# A nanobody interface on a plasmid maintenance system killer protein

An alanine at the end of a helix stood out in this site, because the starting nanobody met it three ways: a tryptophan lay against it, while a tyrosine and an arginine hydrogen-bonded to its backbone. It belonged to the target, a bacterial plasmid maintenance system killer protein. All structures, and all verdicts on whether a substitution helped, harmed or maintained binding, were computed rather than measured.

Target sequence: MATESDEASPQGPDQERAPPLYRDKRTARFANGERVREFQAFEEQAKKRLLILSAAVSRQGLMLLPSNRFEALGGDRKGQFSIRINQQWRICFEWPERSPRPFNIEIVDYH

Starting nanobody: EVQLVESGGGVVQPGGSLRLSCVASRITSTRIGAAWYRQTPGNQRDWLATILSSSLIGYADSVKGRFTVSRDNAKNTVYLQMNSLRPEDTALYYCRDLSNNYWGQGTLVTVSS

Computed backbone of the complex, before any changes:
Amino acid sequence: MATESDEASPQGPDQERAPPLYRDKRTARFANGERVREFQAFEEQAKKRLLILSAAVSRQGLMLLPSNRFEALGGDRKGQFSIRINQQWRICFEWPERSPRPFNIEIVDYH
Amino acid sequence: EVQLVESGGGVVQPGGSLRLSCVASRITSTRIGAAWYRQTPGNQRDWLATILSSSLIGYADSVKGRFTVSRDNAKNTVYLQMNSLRPEDTALYYCRDLSNNYWGQGTLVTVSS
């Protein structure tokens, strides 16, 4: 489900829909415990990394764990961050400074 | 607004068991996931266990095999079953709602002979 974000004026209450926790259906299904065919070859690695992301209290905590290989992304994914599942696959997400948690979490083939 | 209330802490002897509960004020607050942490004075909170949905569960190495996280969505409650307790498990235990990043006030566990 795509998120919608308004650049609201501070003088009136502009309501912004909360972004979804997961960016796409297959990541959401995987996080709900379903088998996802595309993730089958690295399923346990993906589970481990997703649990690490979910338990993180800050971006700094993610950066301090070397196995995450935390990265701020550019180009088409500017504004996103990633942590690695393996050499090819990553978990991408958004986590602006004022957000209490990451959102738009997506398991991505990053070859 | 979500409030989390931990309970079930107390004083137990080494080798003993305790079951902690974390009750949320809103039914959806634990739907996505919850985690348990503990903290000793002067230290940061240590992650212990996470439960995402019904089937993704992870534990810190220090508690794996001794602690079990579970949940009862009908009661909007997450549990931490702690077995084979050791003096180094003495701490203030917190639950955290991963959907909205809320924390409870903590429940004290003291393990002493």

Numbering runs sequentially along each chain, without an antibody scheme, and residues are the binder's unless marked as the target's. The alanine was target Ala55. Beside it, CDR2 covered target Leu50, Leu51 and Ser54, while CDR3 reached the loop carrying target Pro100 and Arg101.

## CDR2 and the helical face

The first candidate had leucine in place of Ser55, which grazed target Gly33. It scored level with the starting design, which remained the current lead. Leucine rested more fully on that glycine, but the added contact apparently mattered little.

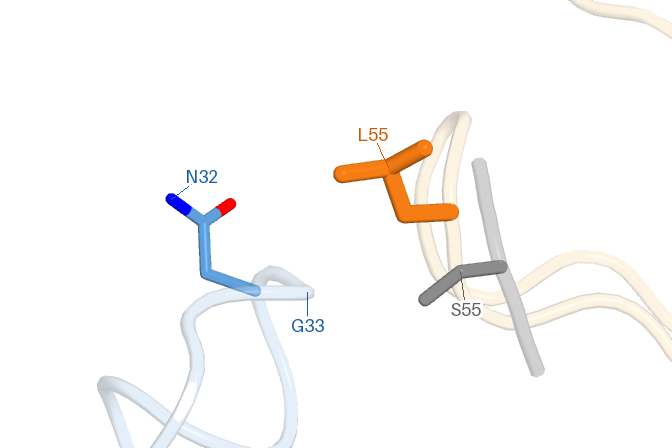
Leucine (orange) in place of Ser55 (gray), beside target Asn32 and Gly33 (blue). In every panel, a dashed line is a polar contact in that particular model; the text counts only contacts that most of the models share.

Next came glycine in place of Ser53, which lay against target Asn32. This too scored on a par with the current lead. Glycine only brushed target Ala31 and Asn32, suggesting that the serine side chain contributed little.

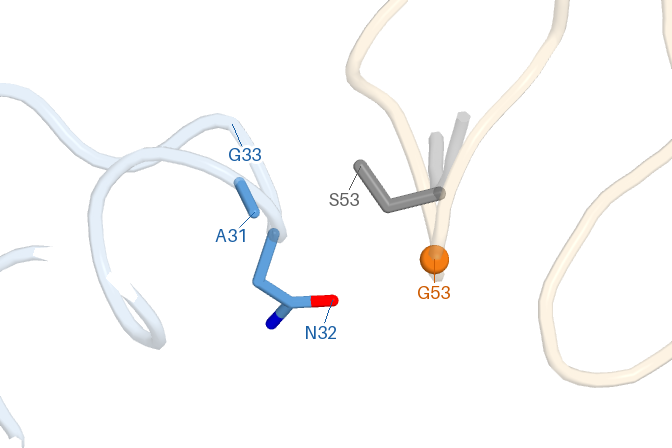
Glycine in place of Ser53, with target Ala31, Asn32 and Gly33.

One candidate combined glycine in place of Ser55, proline in place of Gly58, methionine in place of Leu98 and tyrosine in place of Ser99. The first two had skimmed target Gly33 and Leu51, respectively; Leu98 had rested on target Ser54, and the Ser99 backbone had bonded to target Arg101. It scored far below the current lead and could not be placed reliably on the target. Proline may have distorted CDR2, although no substitution was isolated.

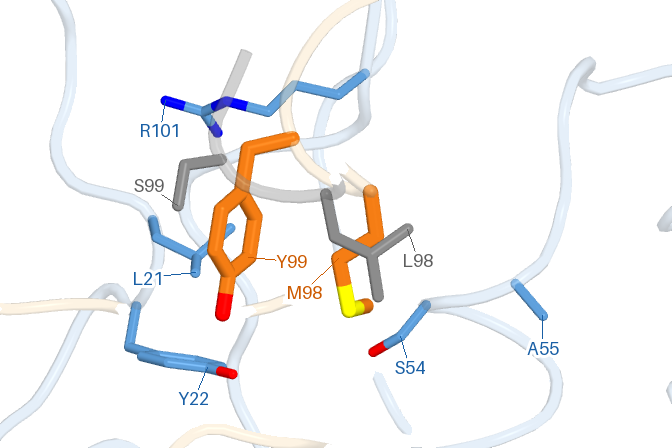
Methionine in place of Leu98 and tyrosine in place of Ser99, laid onto the earlier pose near target Leu21, Ser54 and Arg101.

Tyrosine was then tried in place of Leu56, which sat against target Ala31 and Lys47. The result scored below the current lead. Tyrosine hydrogen-bonded to the backbone of target Phe30 and met target Gly33, Lys47 and Leu51, but Ser53 lost its contact with target Asn32. The larger ring may have made its contacts at the expense of the loop's fit.

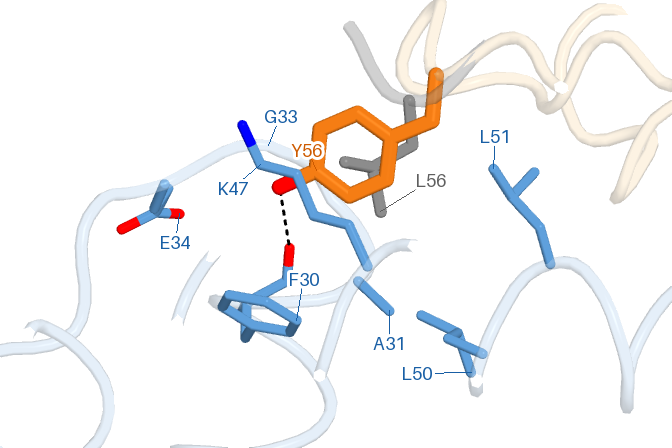
Tyrosine in place of Leu56, among target Phe30, Gly33, Lys47 and Leu51.

With proline in place of the same Leu56, the candidate scored far below the current lead. No dependable binding arrangement emerged. Proline restricts the backbone and lacks leucine's reach, either of which could have upset CDR2.

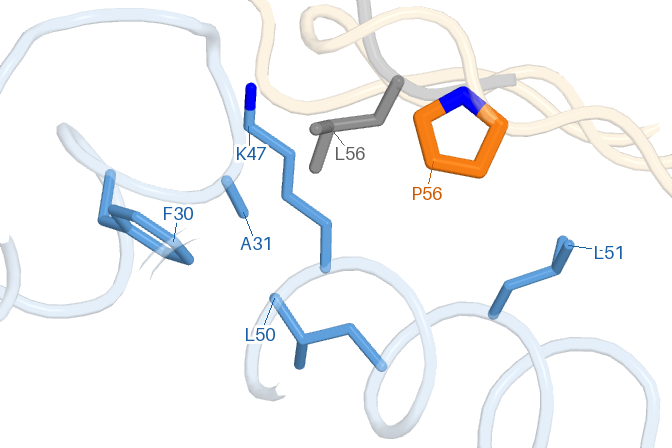
Proline in place of Leu56, near target Ala31, Lys47 and Leu51.

## CDR3 and the centre of the interface

The following candidate carried threonine in place of Leu98, the residue resting on target Ser54. It scored far above the starting design and became the current lead. Threonine itself only grazed target Ser54 and Arg101, but Arg31 now lay against target Asn32, and the Ser55 backbone bonded to target Lys47. In this background, the smaller side chain perhaps let the other loops settle more favorably.

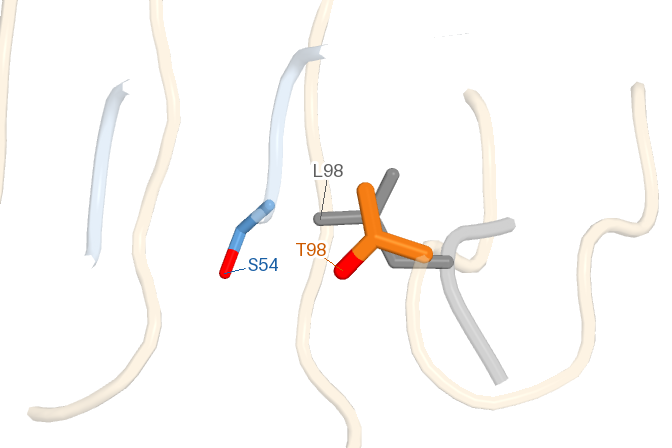
Threonine in place of Leu98, beside target Ser54.

Tyrosine in place of Asn100, which lightly touched target Arg101, scored below the new lead. The ring made the same faint contact, while Arg31 no longer pressed on target Asn32, nor Asn101 on target Arg101. Here it seemed to find no surface that would offset those losses.

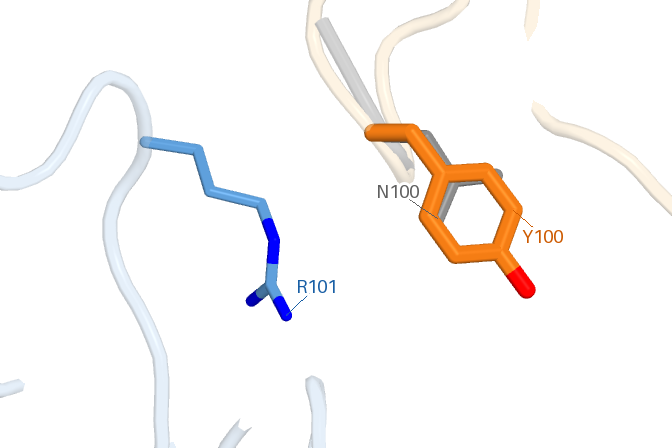
Tyrosine in place of Asn100, beside target Arg101.

Isoleucine in place of Thr50 and methionine in place of Leu52 were tested with methionine in place of Arg96 and leucine in place of Ser99. Thr50 had contacted target Leu51, and Leu52 had covered target Leu50, Leu51 and Ser54. Arg96 had bonded to the backbone of target Ala55 and Ala56, and Ser99 to target Arg101. This combination scored far below the current lead, with no trustworthy placement. Methionine cannot donate arginine's hydrogen bonds, which was one possible cause among several.

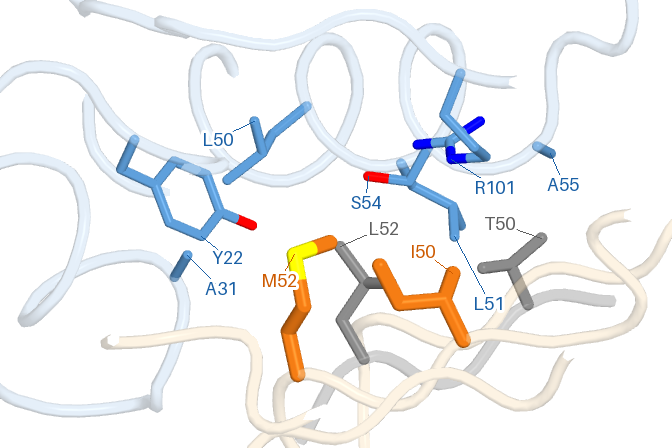
Methionine in place of Leu52 and isoleucine in place of Thr50, with target Leu50, Leu51 and Ser54.

Another candidate put serine in place of Thr50, glutamate in place of Leu56, isoleucine in place of Arg96 and lysine in place of Ser99. Leu56 had lain against target Ala31, Lys47 and Leu51, and the others had made the contacts just described. Again the result scored far below the current lead, and its position on the target was uncertain. A charge on a largely nonpolar patch or the loss of arginine could have been responsible.

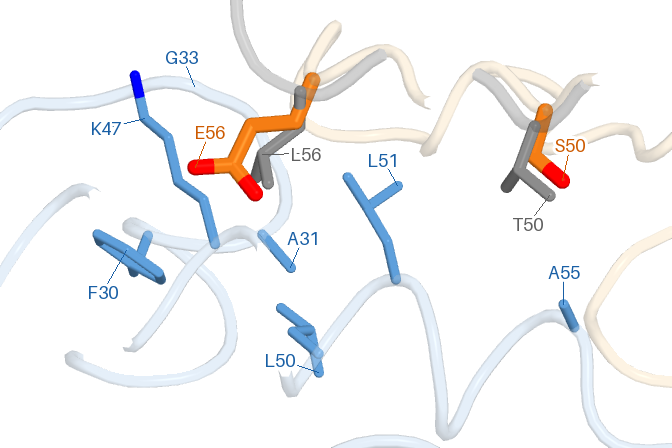
Glutamate in place of Leu56 and serine in place of Thr50, laid onto the earlier pose near target Ala31, Lys47 and Leu51.

Glycine was next put in place of Asn101, which leaned on target Pro100 and Arg101. Scoring above the current lead, this candidate replaced it. Glycine scarcely touched those residues, but Arg96 gained contact with target Val57 and a hydrogen bond to the backbone of target Pro100. Removing the side chain probably gave the arginine room to bridge two target loops.

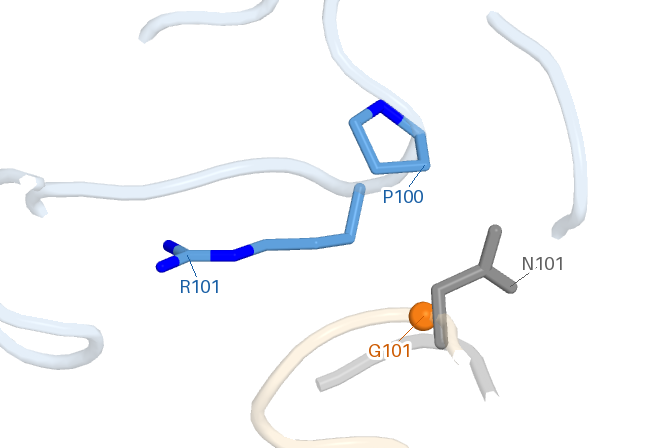
Glycine in place of Asn101, beside target Pro100 and Arg101.

The lead, now carrying Thr98 and Gly101, received asparagine in place of Thr50, serine in place of Leu52, glycine in place of Arg96 and alanine in place of Thr98. The first two had covered the helix around target Leu51, Arg96 had linked target Ala56, Val57 and Pro100, and Thr98 had brushed target Leu21 and Ser54. The candidate scored far below the current lead and gave no reliable complex. It had given up both nonpolar surface and hydrogen-bond donors, whose effects could not be separated.

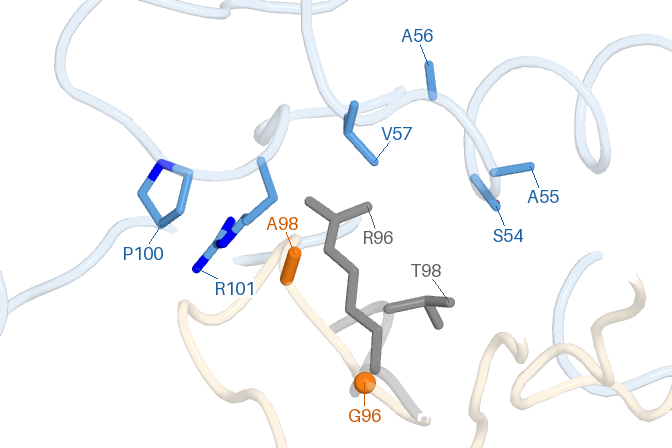
Alanine in place of Thr98 and glycine in place of Arg96, laid onto the earlier pose near target Ser54, Ala56, Val57 and Pro100.

Serine in place of Thr50 and tyrosine in place of Leu52 altered the same helix contacts, alongside threonine in place of Ser55 and methionine in place of Gly101. The Ser55 backbone had bonded to target Lys47, and Gly101 had skimmed target Pro100 and Arg101. Together they scored far below the current lead, leaving the binding geometry unresolved. Crowding at position 52 or 101 was plausible but unproven.

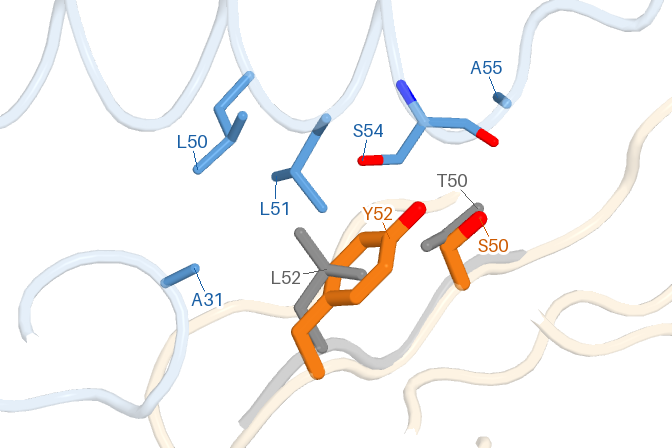
Tyrosine in place of Leu52 and serine in place of Thr50, laid onto the earlier pose near target Leu50, Leu51 and Ser54.

## The CDR3 tip and CDR1

Tyrosine in place of Asn100 was tried again, with the asparagine now grazing target Pro100 and Arg101. This time it scored level with the current lead and was not kept. The ring reached target Ala18, a contact that may explain why it was tolerated beside Gly101.

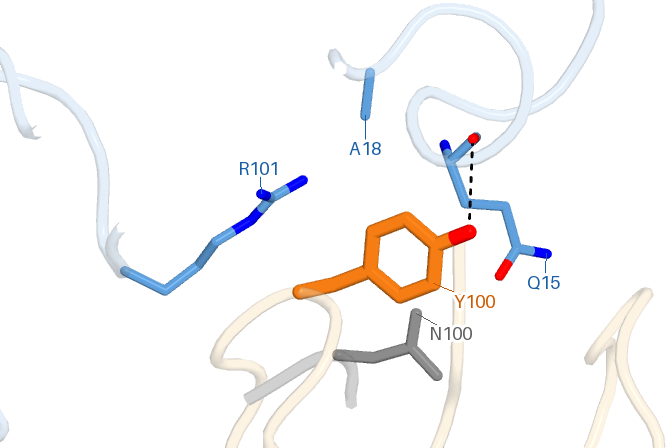
Tyrosine in place of Asn100, with target Gln15, Ala18 and Arg101.

A candidate with tyrosine in place of Ser99, whose backbone bonded to target Arg101, scored below the current lead. That bond survived, the ring met target Leu21, and Ser55 gained a bond to the backbone of target Gly33. These contacts did not explain the decline.

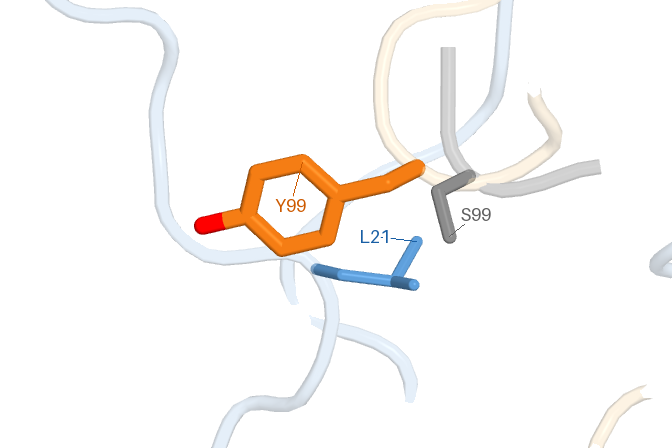
Tyrosine in place of Ser99, beside target Leu21.

Glutamine in place of Arg31 and phenylalanine in place of Ile57 came with tryptophan in place of both Ser99 and Gly101. Arg31 had rested on target Asn32, Ile57 had grazed target Leu51, and the other two had faced the loop around target Arg101. The set scored far below the current lead. Trp99 lay on target Leu21 and Tyr22, and Trp101 on target Pro100 and Arg101, but the nanobody shifted and Arg96 lost its hold on target Ala56, Val57 and Pro100. The bulky rings may have displaced it.

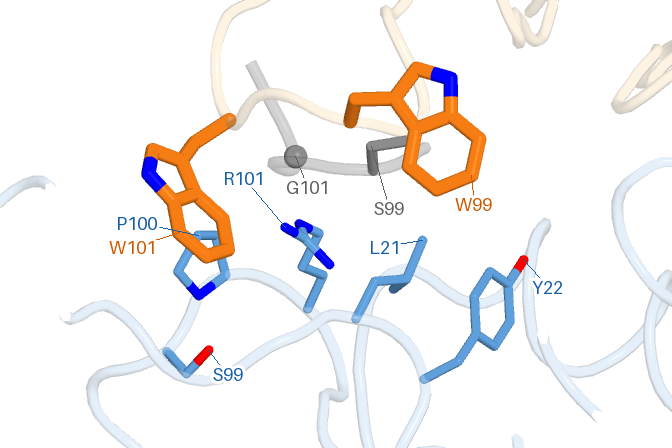
Tryptophan in place of binder Ser99 and Gly101, with target Leu21, Tyr22, Pro100 and Arg101.

Starting from those same contacts, another candidate took asparagine in place of Arg31, threonine in place of Ile57, glutamine in place of Ser99 and asparagine in place of Gly101. It also scored far below the current lead. Asn31 hydrogen-bonded to target Asn32, Gln99 reached target Leu21, and Asn101 leaned on target Pro100. Arg96 exchanged its bond to that proline for one to target Ala55, and Ser55 lost its bond to target Lys47. This fitted the idea that a side chain at 101 hindered the arginine, without proving it.

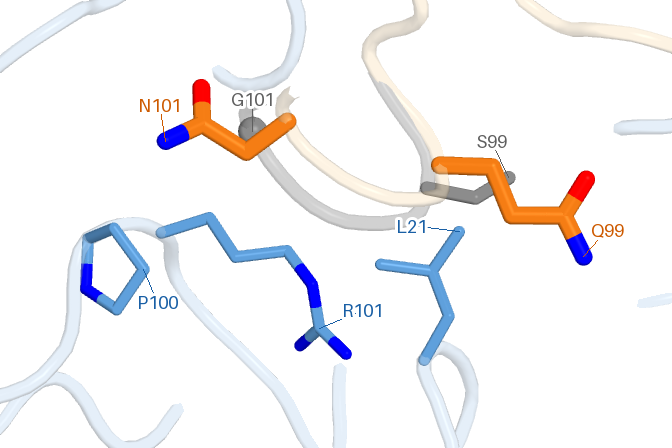
Glutamine in place of Ser99 and asparagine in place of Gly101, with target Leu21, Pro100 and Arg101.

Isoleucine in place of Thr28 and lysine in place of Gly33 were combined with leucine in place of Thr98 and tyrosine in place of Asn100. Neither CDR1 residue had made steady contact; Thr98 had brushed target Leu21 and Ser54, and Asn100 target Pro100 and Arg101. The candidate scored above the current lead, and all four substitutions were carried forward.

In a shifted pose, Lys33 lay along target Tyr22 and hydrogen-bonded to target Asn32, as suited a long chain with a polar tip. Tyr100 covered target Gln15 and Ala18, Leu98 rested on target Ser54, and Ile28 grazed target Ala8 and Gln15. Arg26 also reached target Gln11, and Thr30 bonded to the backbone of target Glu7. The wider footprint probably helped, but no single substitution could be credited.

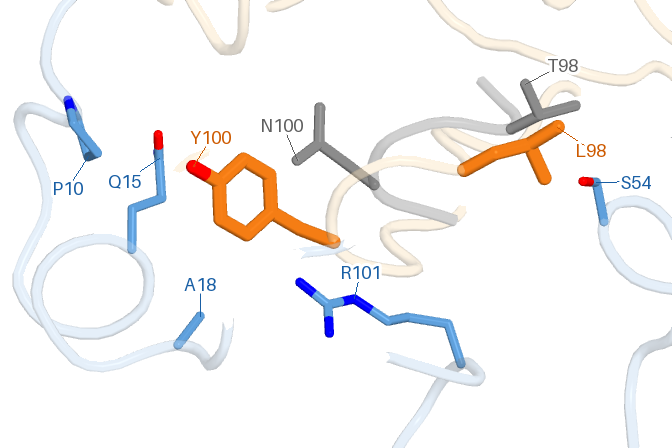
Tyrosine in place of Asn100 and leucine in place of Thr98, with target Gln15, Ala18 and Ser54.

On this background, tyrosine was again put in place of Ser99, still bonded through its backbone to target Arg101. It scored about even with the current lead and was not adopted. Tyrosine kept the bond and met target Leu21, and Lys33 gained a bond to the backbone of target Ala31. However, the Arg26 contact with target Gln11 and the Thr30 bond to target Glu7 disappeared, so gains and losses may have cancelled.

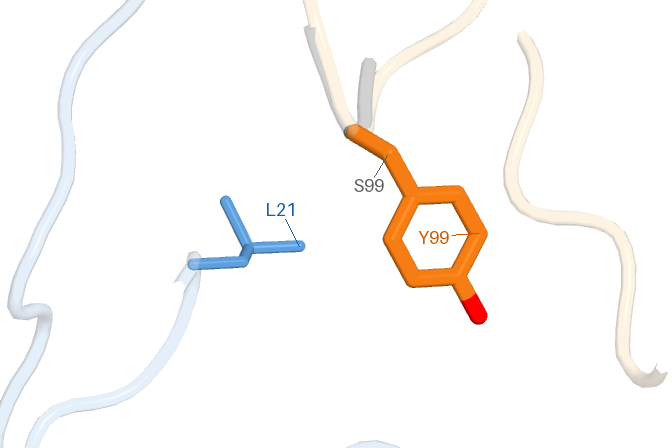
Tyrosine in place of Ser99, next to target Leu21.

## The interface as a whole

The best design carried Ile28, Lys33, Tyr100 and Gly101, with position 98 returned to its original leucine. It scored far above the start, and its interface was predicted with confidence.

Final sequence: EVQLVESGGGVVQPGGSLRLSCVASRIISTRIKAAWYRQTPGNQRDWLATILSSSLIGYADSVKGRFTVSRDNAKNTVYLQMNSLRPEDTALYYCRDLSYGYWGQGTLVTVSS

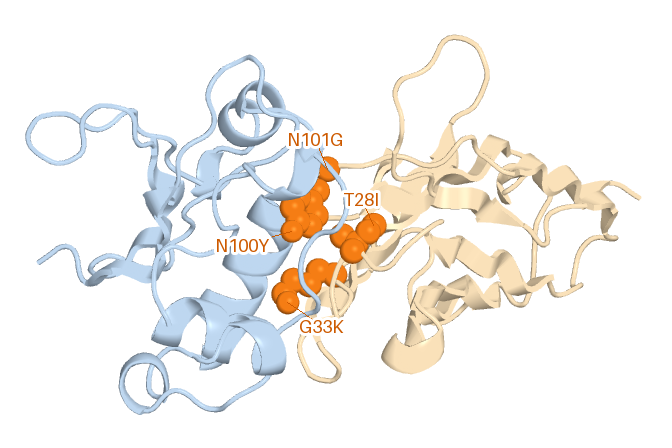
The final complex, with the target pale blue, the binder pale orange and side chains that differ from the start as orange spheres.

The predictions favored a binder that covered the helical face around target Leu51 with compact Thr50 and aliphatic Leu52 and Leu56. Aromatic Tyr37, Trp47 and Trp103, which were never varied, surrounded target Ala55 and Val57. A long hydrogen-bond donor, Arg96, joined the backbones of target Ala56 and Pro100, apparently helped by glycine at 101. Positions 50, 52 and 96 were changed only in groups, so their individual importance remained an inference.

At the rim, the favored combination had Lys33 against target Tyr22 and Asn32, and Tyr100 against target Gln15 and Ala18, although preferences at 98 and 100 seemed to depend on the surrounding sequence. Serine sufficed at 99, where the backbone made the bond. The predictions argued against proline or tyrosine at 56, against combinations that removed Arg96 or enlarged position 101, and against assuming that a bigger side chain with more contacts would improve the design.